Engineer: The binder covers a stretch of strand and neighbouring loops on a NIPSNAP family protein from the Terrabacteria group.

Target sequence: MLYELRVYEILPGRMPAMLARLERASEVFRQHGFDIAGVWTEVVDGNPRLIYINVYESLEAQQRQWEAFAQDPAWAAIEADSEEDGPIVAGVTSTFMDPAYFSPLK

Starting minibinder: MAALIEEVFFLLKEAKELADDPEDKATVKLIYNLATRKVEALENGEEGGNPYYNQQIESDLKRQIKILEFIIKKKKKKKKKGKKGDKGKKN

A model of the two together, with the target as the first chain:
């Protein structure tokens, strides 16, 4: 299995909006086959970050799923609604990871 | 890519001068740090076999441009509004 670490840099004060947007988007993610191992929040140097790990069968699957999700009108509507009072995300970092042989997630 | 990087840093200079509340100042600082890290990663060739890397950077830079433009427009409107506050001058 291929693992993707996604780190979202959240604008000051916008984490509640980010969490609400992702809660609404959870069904759209599921419809596009996303397998999410966990979702976390943290604060680094005073800046909120949202972190989640996705699981894929392959890099090709990851590419297909994100392309389809990005074009889904249901997501576009959720994104637009959530940003009515301004932007939420300042940056997104994606890192691909292979599990260690002893990892409980393989 | 070079043009997007130049635009982000150009807007950062203006937004830094105009940002006058804690959240906007924090936003400008965050974007400066994020953009600087992306430039350093590109110069070091650190993306490694990630086929999305350039697309992710371009998407982030475009997002950051929109955020900075929002701050600048908001502060220019506030600056114009504040300049008309001459209460004592009638003649």
């Amino acid at each position: 299995m291929l693992y993707e670490l996604r780190v979202y840099e959240i604008l000051p004060g916008r984490m509640p909006a980010m969490l609400a947007r992702l809660e609404r988007a959870s069904e759209v993610f599921r419809q596009h086959g996303f397998d999410i191992a966990g979702v976390w929040t943290e604060v680094v140097d005073g800046n909120p970050r949202l972190i989640y790990i996705n699981v894929y069968e392959s890099l090709e699957a990851q590419q297909r799923q994100w392309e389809a999700f990005a074009q889904d009108p249901a997501w576009a509507a959720i994104e637009a609604d959530s940003e009515e009072d301004g932007p939420i995300v300042a940056g997104v970092t994606s890192t691909f990871m292979d599990p260690a042989y002893f990892s409980p997630l393989k | 890519m070079a043009a997007l990087i130049e635009e982000v840093f150009f807007l950062l200079k203006e937004a830094k001068e105009l940002a006058d509340d804690p959240e906007d100042k924090a936003t400008v600082k965050l974007i400066y740090n994020l953009a600087t890290r992306k430039v350093e990663a590109l110069e070091n060739g650190e993306e490694g076999g990630n086929p999305y890397y350039n697309q992710q950077i371009e998407s982030d830079l475009k997002r950051q441009i929109k955020i900075l433009e929002f701050i600048i427009k908001k502060k220019k409107k506030k600056k114009k509004k504040g300049k008309k506050g001459d209460k004592g001058k009638k003649n």

What is our evidence?

Analyst: Every structure and outcome here is computed, and none is measured. Each mutant alters the running best binder and is compared with it.

Engineer: Does tyrosine in place of both Asp60 and Ile67 enhance binding?

Analyst: No, predicted binding falls sharply. In the binder's third helix, Asp60 hydrogen-bonds to the backbone of target Val92, and Ile67 rests against target Leu11, Pro87 and Ala90. The mutant has no reliable placement; either ring may be too bulky.

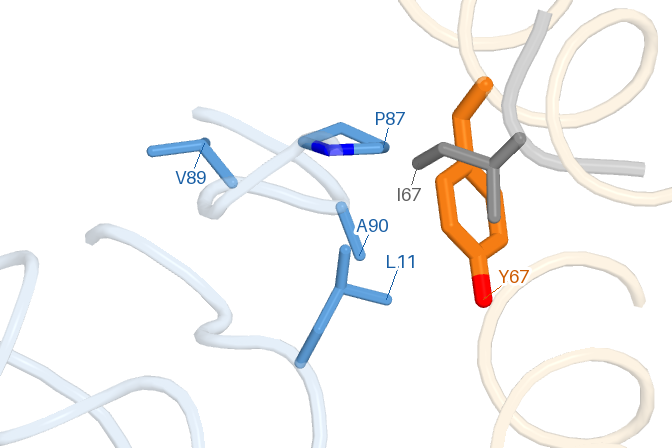
Tyrosine in place of binder Ile67 near target Leu11, Pro87 and Ala90, with the old side chain gray, the new orange and target residues blue. These views use one predicted model apiece and draw its polar contacts as dashes; the discussion ignores those that don't recur across predictions.

Engineer: How do tyrosine in place of Asn50 and phenylalanine in place of Ile67 affect the favourability of binding?

Analyst: It drops steeply in the model. Asn50, in a loop, originally touches target Phe96, but this mutant's position is also uncertain. Both mutants put a ring at 67, hinting at limited room.

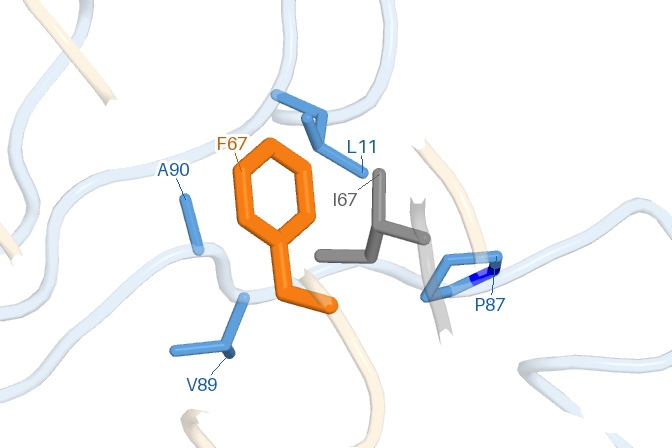
Phenylalanine in place of binder Ile67, near target Leu11, Pro87 and Ala90.

Engineer: Does leucine in place of Tyr52, with asparagine in place of Asp60, sacrifice binding strength?

Analyst: No, predicted strength is preserved. Asparagine keeps the backbone hydrogen bond, while leucine loses the loop tyrosine's contacts with target Leu59 and Gln63. Neither is kept.

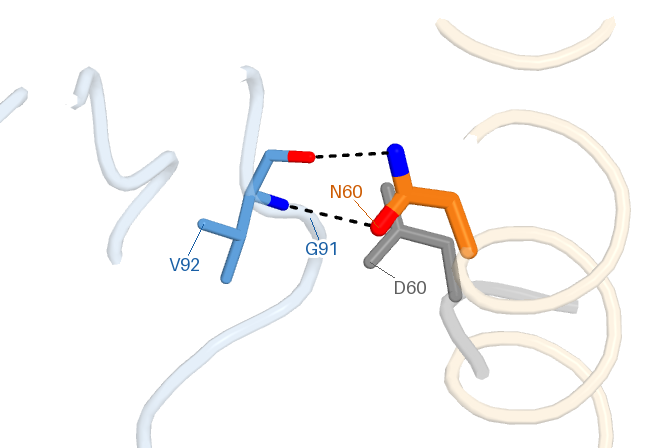
Asparagine in place of binder Asp60, near target Gly91 and Val92.

Engineer: Lysine in place of Asn50, proline in place of Ile67: gain, loss or wash?

Analyst: A predicted loss. Lysine finds no lasting partner, and proline reaches target Leu11 and Pro87 but not Ala90. Lacking a backbone NH, proline may also disturb the helix.

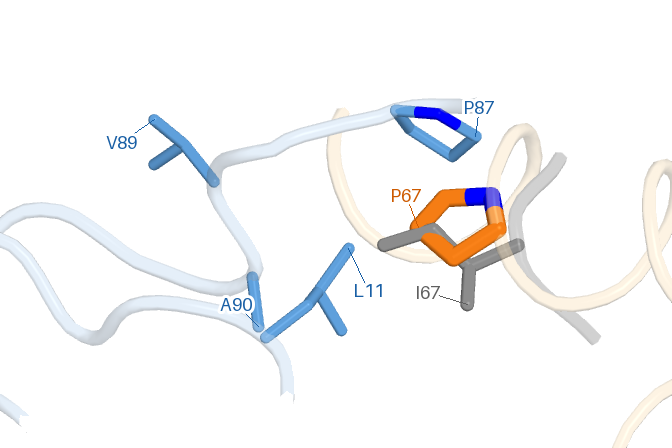
Proline in place of binder Ile67, near target Leu11, Pro87 and Ala90.

Engineer: Does alanine in place of Ile67 enhance binding?

Analyst: Yes, predicted binding improves, making this the running best. Alanine gives up target Ala90 but keeps Leu11 and Pro87. Binder Lys66 gains a salt bridge to target Glu83, and binder Phe70 reaches target Asp85. A small, helix-friendly residue probably lets the helix settle closer.

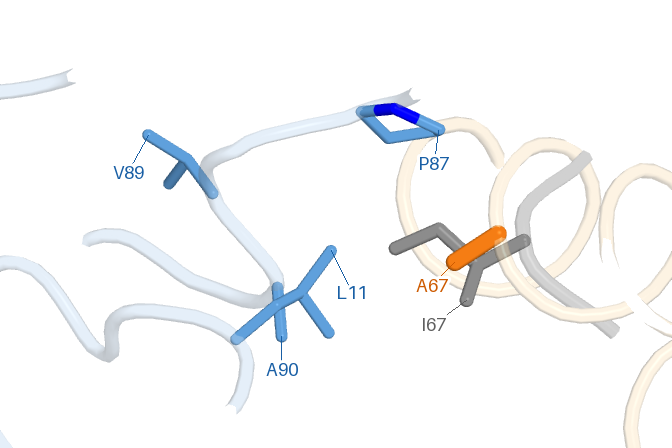
Alanine in place of binder Ile67, near target Leu11, Pro87 and Ala90.

Engineer: What happens to favourability with asparagine in place of Leu30 and histidine in place of Asp60?

Analyst: The computed value goes far down. In the second helix, position 30 trades packing against target Leu11 for a touch on Pro12 and a hydrogen bond to Asn47. Histidine retains the backbone bond. Lost nonpolar packing may matter, but neither replacement is isolated.

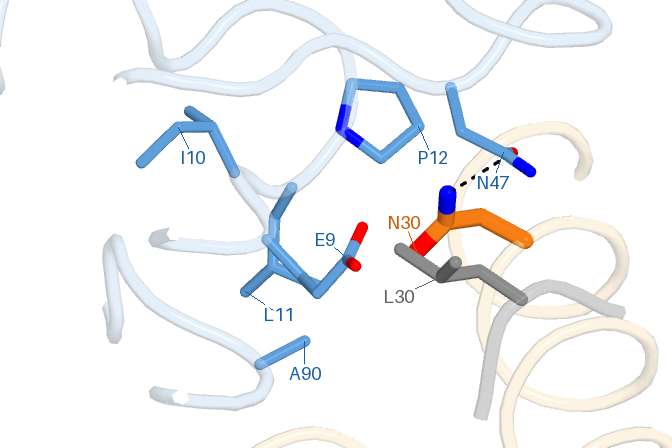
Asparagine in place of binder Leu30, near target Leu11, Pro12 and Asn47.

Engineer: Does methionine in place of Gln64 cost strength?

Analyst: No, modelled strength holds, and the running best stays. Glutamine hydrogen-bonds to the backbone of target Ala90, which methionine only grazes, so that bond seems dispensable.

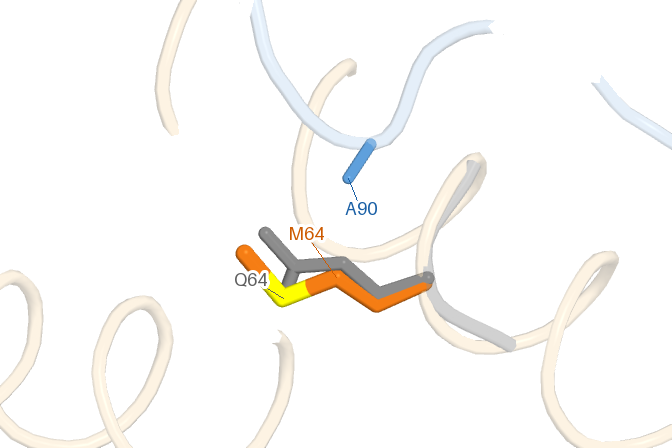
Methionine in place of binder Gln64, near target Ala90.

Engineer: Quick sanity check on lysine in place of Leu34?

Analyst: A predicted loss. Leucine lies against target Glu9 and Ala90; lysine forms a salt bridge with Glu9 but leaves Ala90. The charge pair apparently cannot repay the lost packing.

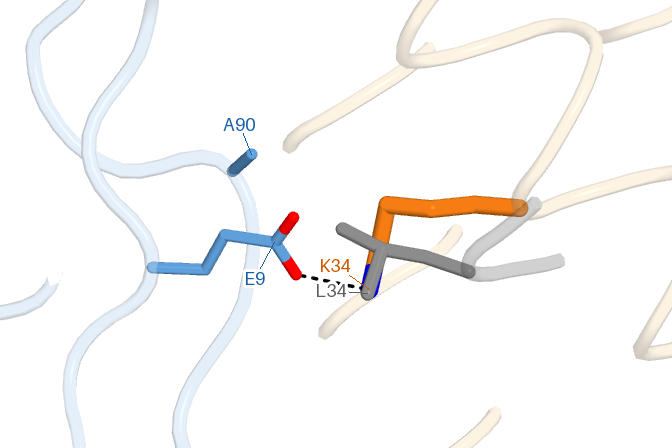
Lysine in place of binder Leu34, near target Glu9 and Ala90.

Engineer: Do aspartate in place of Glu23 and glutamine in place of Ala67 enhance binding?

Analyst: No, predicted binding is much weaker. Glu23 touches target Pro12 beforehand, but the mutant cannot be placed with confidence. Crowding at 67 is plausible, though aspartate could contribute.

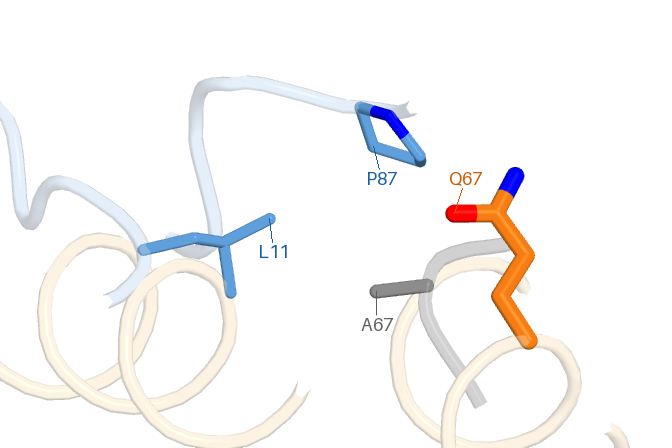
Glutamine in place of binder Ala67, overlaid on the earlier design's pose, near target Leu11 and Pro87.

Engineer: How does favourability respond to phenylalanine in place of Leu34 and arginine in place of Gln56?

Analyst: It plunges in the prediction. Phenylalanine keeps target Glu9 and swaps Ala90 for Gly91, while arginine touches target Val92 as glutamine does. These modest shifts don't explain the drop.

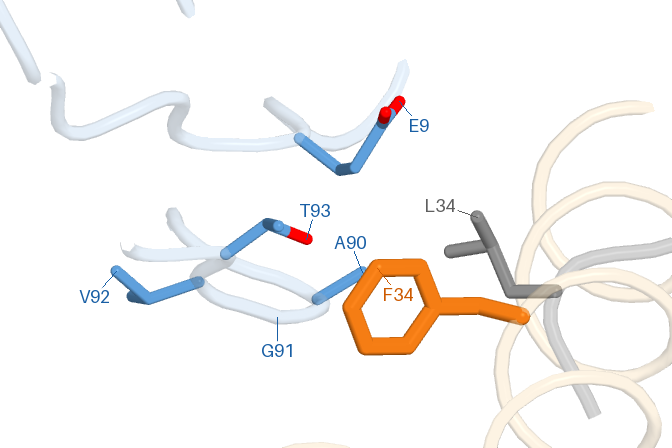
Phenylalanine in place of binder Leu34, near target Glu9, Ala90 and Gly91.

Engineer: Do tyrosine in place of Arg63 and leucine in place of Phe70 sacrifice strength?

Analyst: Yes, a great deal of predicted strength. Tyrosine keeps only Val89 of arginine's target partners, losing Ala90 and Val92. Leucine merely brushes the target's Asp85–Pro87 loop, which phenylalanine covers. Thinner packing at either site could be responsible.

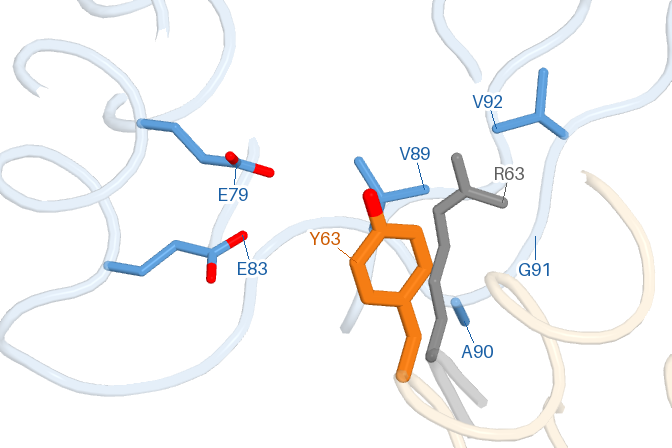
Tyrosine in place of binder Arg63, near target Val89, Ala90 and Val92.

Engineer: Phenylalanine in place of Tyr52, asparagine in place of Asp60: gain, loss or wash?

Analyst: A predicted gain, and the new running best. Phenylalanine drops the hydrogen bond to target Gln63 but stays against target Phe96. Asparagine keeps its backbone bond and adds packing on target Val92. A retained ring and a neutral amide may suit these nonpolar neighbours, but the credit can't be divided.

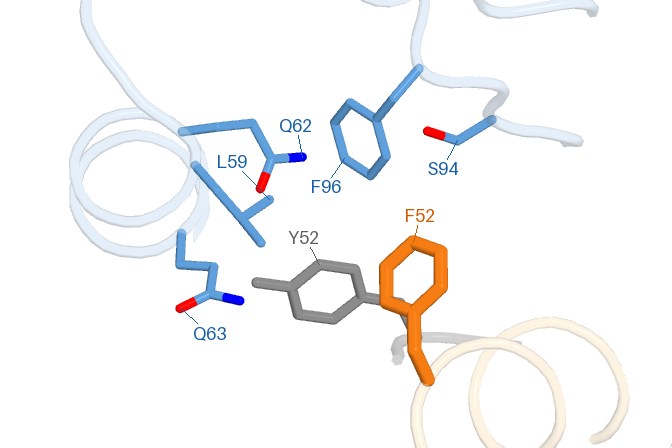
Phenylalanine in place of binder Tyr52, near target Leu59, Gln63 and Phe96.

Engineer: Do serine in place of Thr27 and histidine in place of Gln64 enhance binding?

Analyst: No, predicted binding is about the same, so neither is kept. Serine loosens threonine's contact with target Pro12, and histidine preserves the bond to target Ala90's backbone.

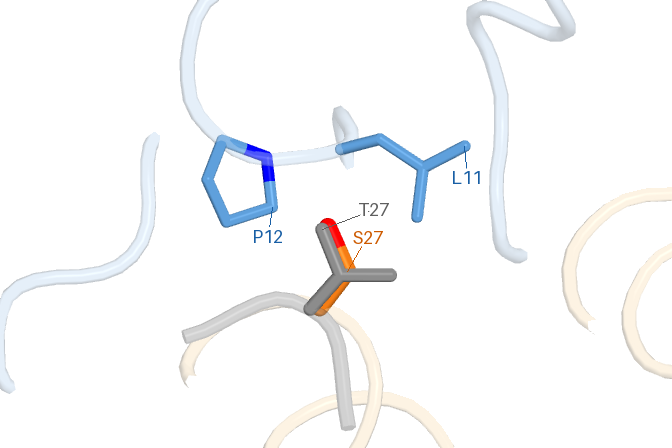
Serine in place of binder Thr27, near target Leu11 and Pro12.

Engineer: How is favourability affected by asparagine in place of Ala67?

Analyst: It is predicted to fall sharply. Asparagine hydrogen-bonds to target Val89's backbone but leaves Leu11, and binder Lys66 loses its salt bridge. A larger, polar group probably unseats the helix.

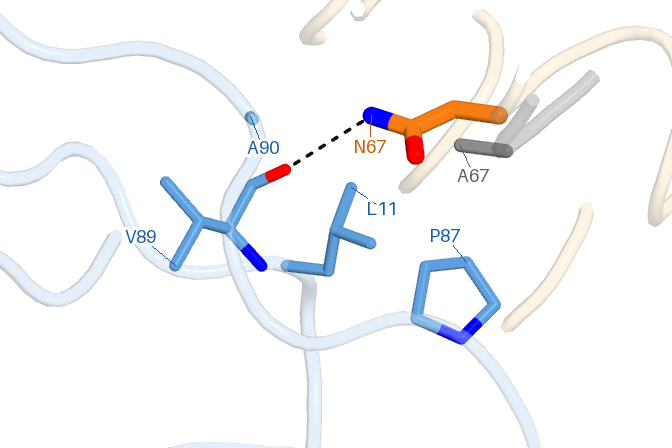
Asparagine in place of binder Ala67, near target Leu11, Pro87 and Val89.

Engineer: Do glutamate in place of Gln56 and tryptophan in place of Phe70 sacrifice strength?

Analyst: No, predicted strength improves, and this becomes the running best. Glutamate keeps target Thr93, adds Val92 and hydrogen-bonds to the backbone of Ser94. Tryptophan covers the same target loop as phenylalanine, with a broader ring. Either could help.

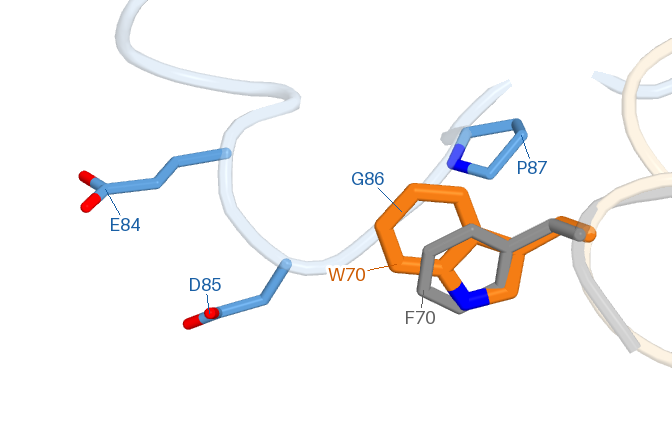
Tryptophan in place of binder Phe70, near target Asp85, Gly86 and Pro87.

Engineer: And lysine in place of Arg63: gain, loss or wash?

Analyst: A wash in the model, so arginine stays. Both lie along target Val89 and Ala90, suggesting that a long, flexible, positive side chain suffices.

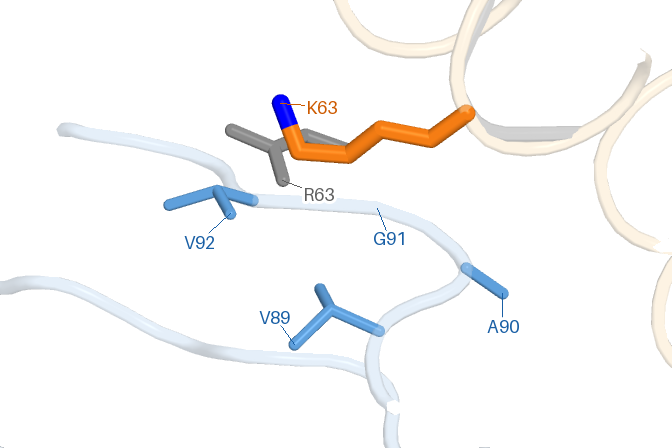
Lysine in place of binder Arg63, near target Val89 and Ala90.

Engineer: Which design is best overall?

Analyst: The one carrying Phe52, Glu56, Asn60, Ala67 and Trp70. It is predicted to bind far better than the start, with a confidently modelled interface.

Final sequence: MAALIEEVFFLLKEAKELADDPEDKATVKLIYNLATRKVEALENGEEGGNPFYNQEIESNLKRQIKALEWIIKKKKKKKKKGKKGDKGKKN

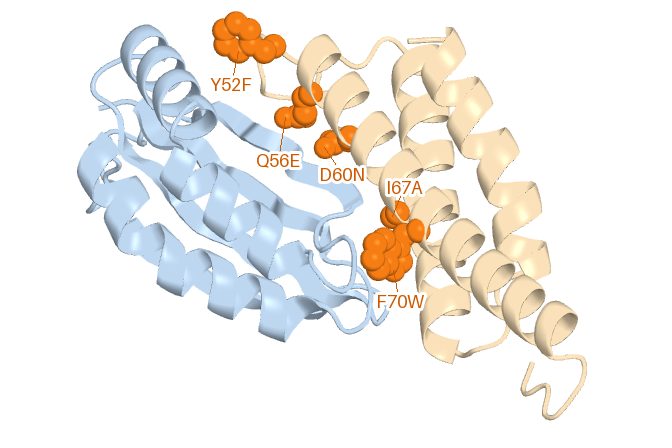
The final complex, with the target pale blue, the binder pale orange and side chains that differ from the start as orange spheres.

Engineer: What does this target want from a binder?

Analyst: The predictions favor a closely seated third helix. That means alanine at binder position 67, against target Leu11 and Pro87, with a broad aromatic at 70 over the adjoining loop and Lys66 paired with target Glu83. Along the target strand, they favor hydrogen bonds to the backbone from Glu56 and Asn60, and arginine or lysine at 63. Leucines at 30 and 34 and phenylalanine at 52 supply nonpolar packing, while 27 and 64 seem tolerant.

They argue against larger or polar residues at 67, and against lysine at 34. From paired replacements only, they also caution against proline at 67, rings at 34, 60 or 63, asparagine at 30, arginine at 56 and leucine at 70. In these models, a new hydrogen bond or salt bridge does not make up for lost nonpolar fit.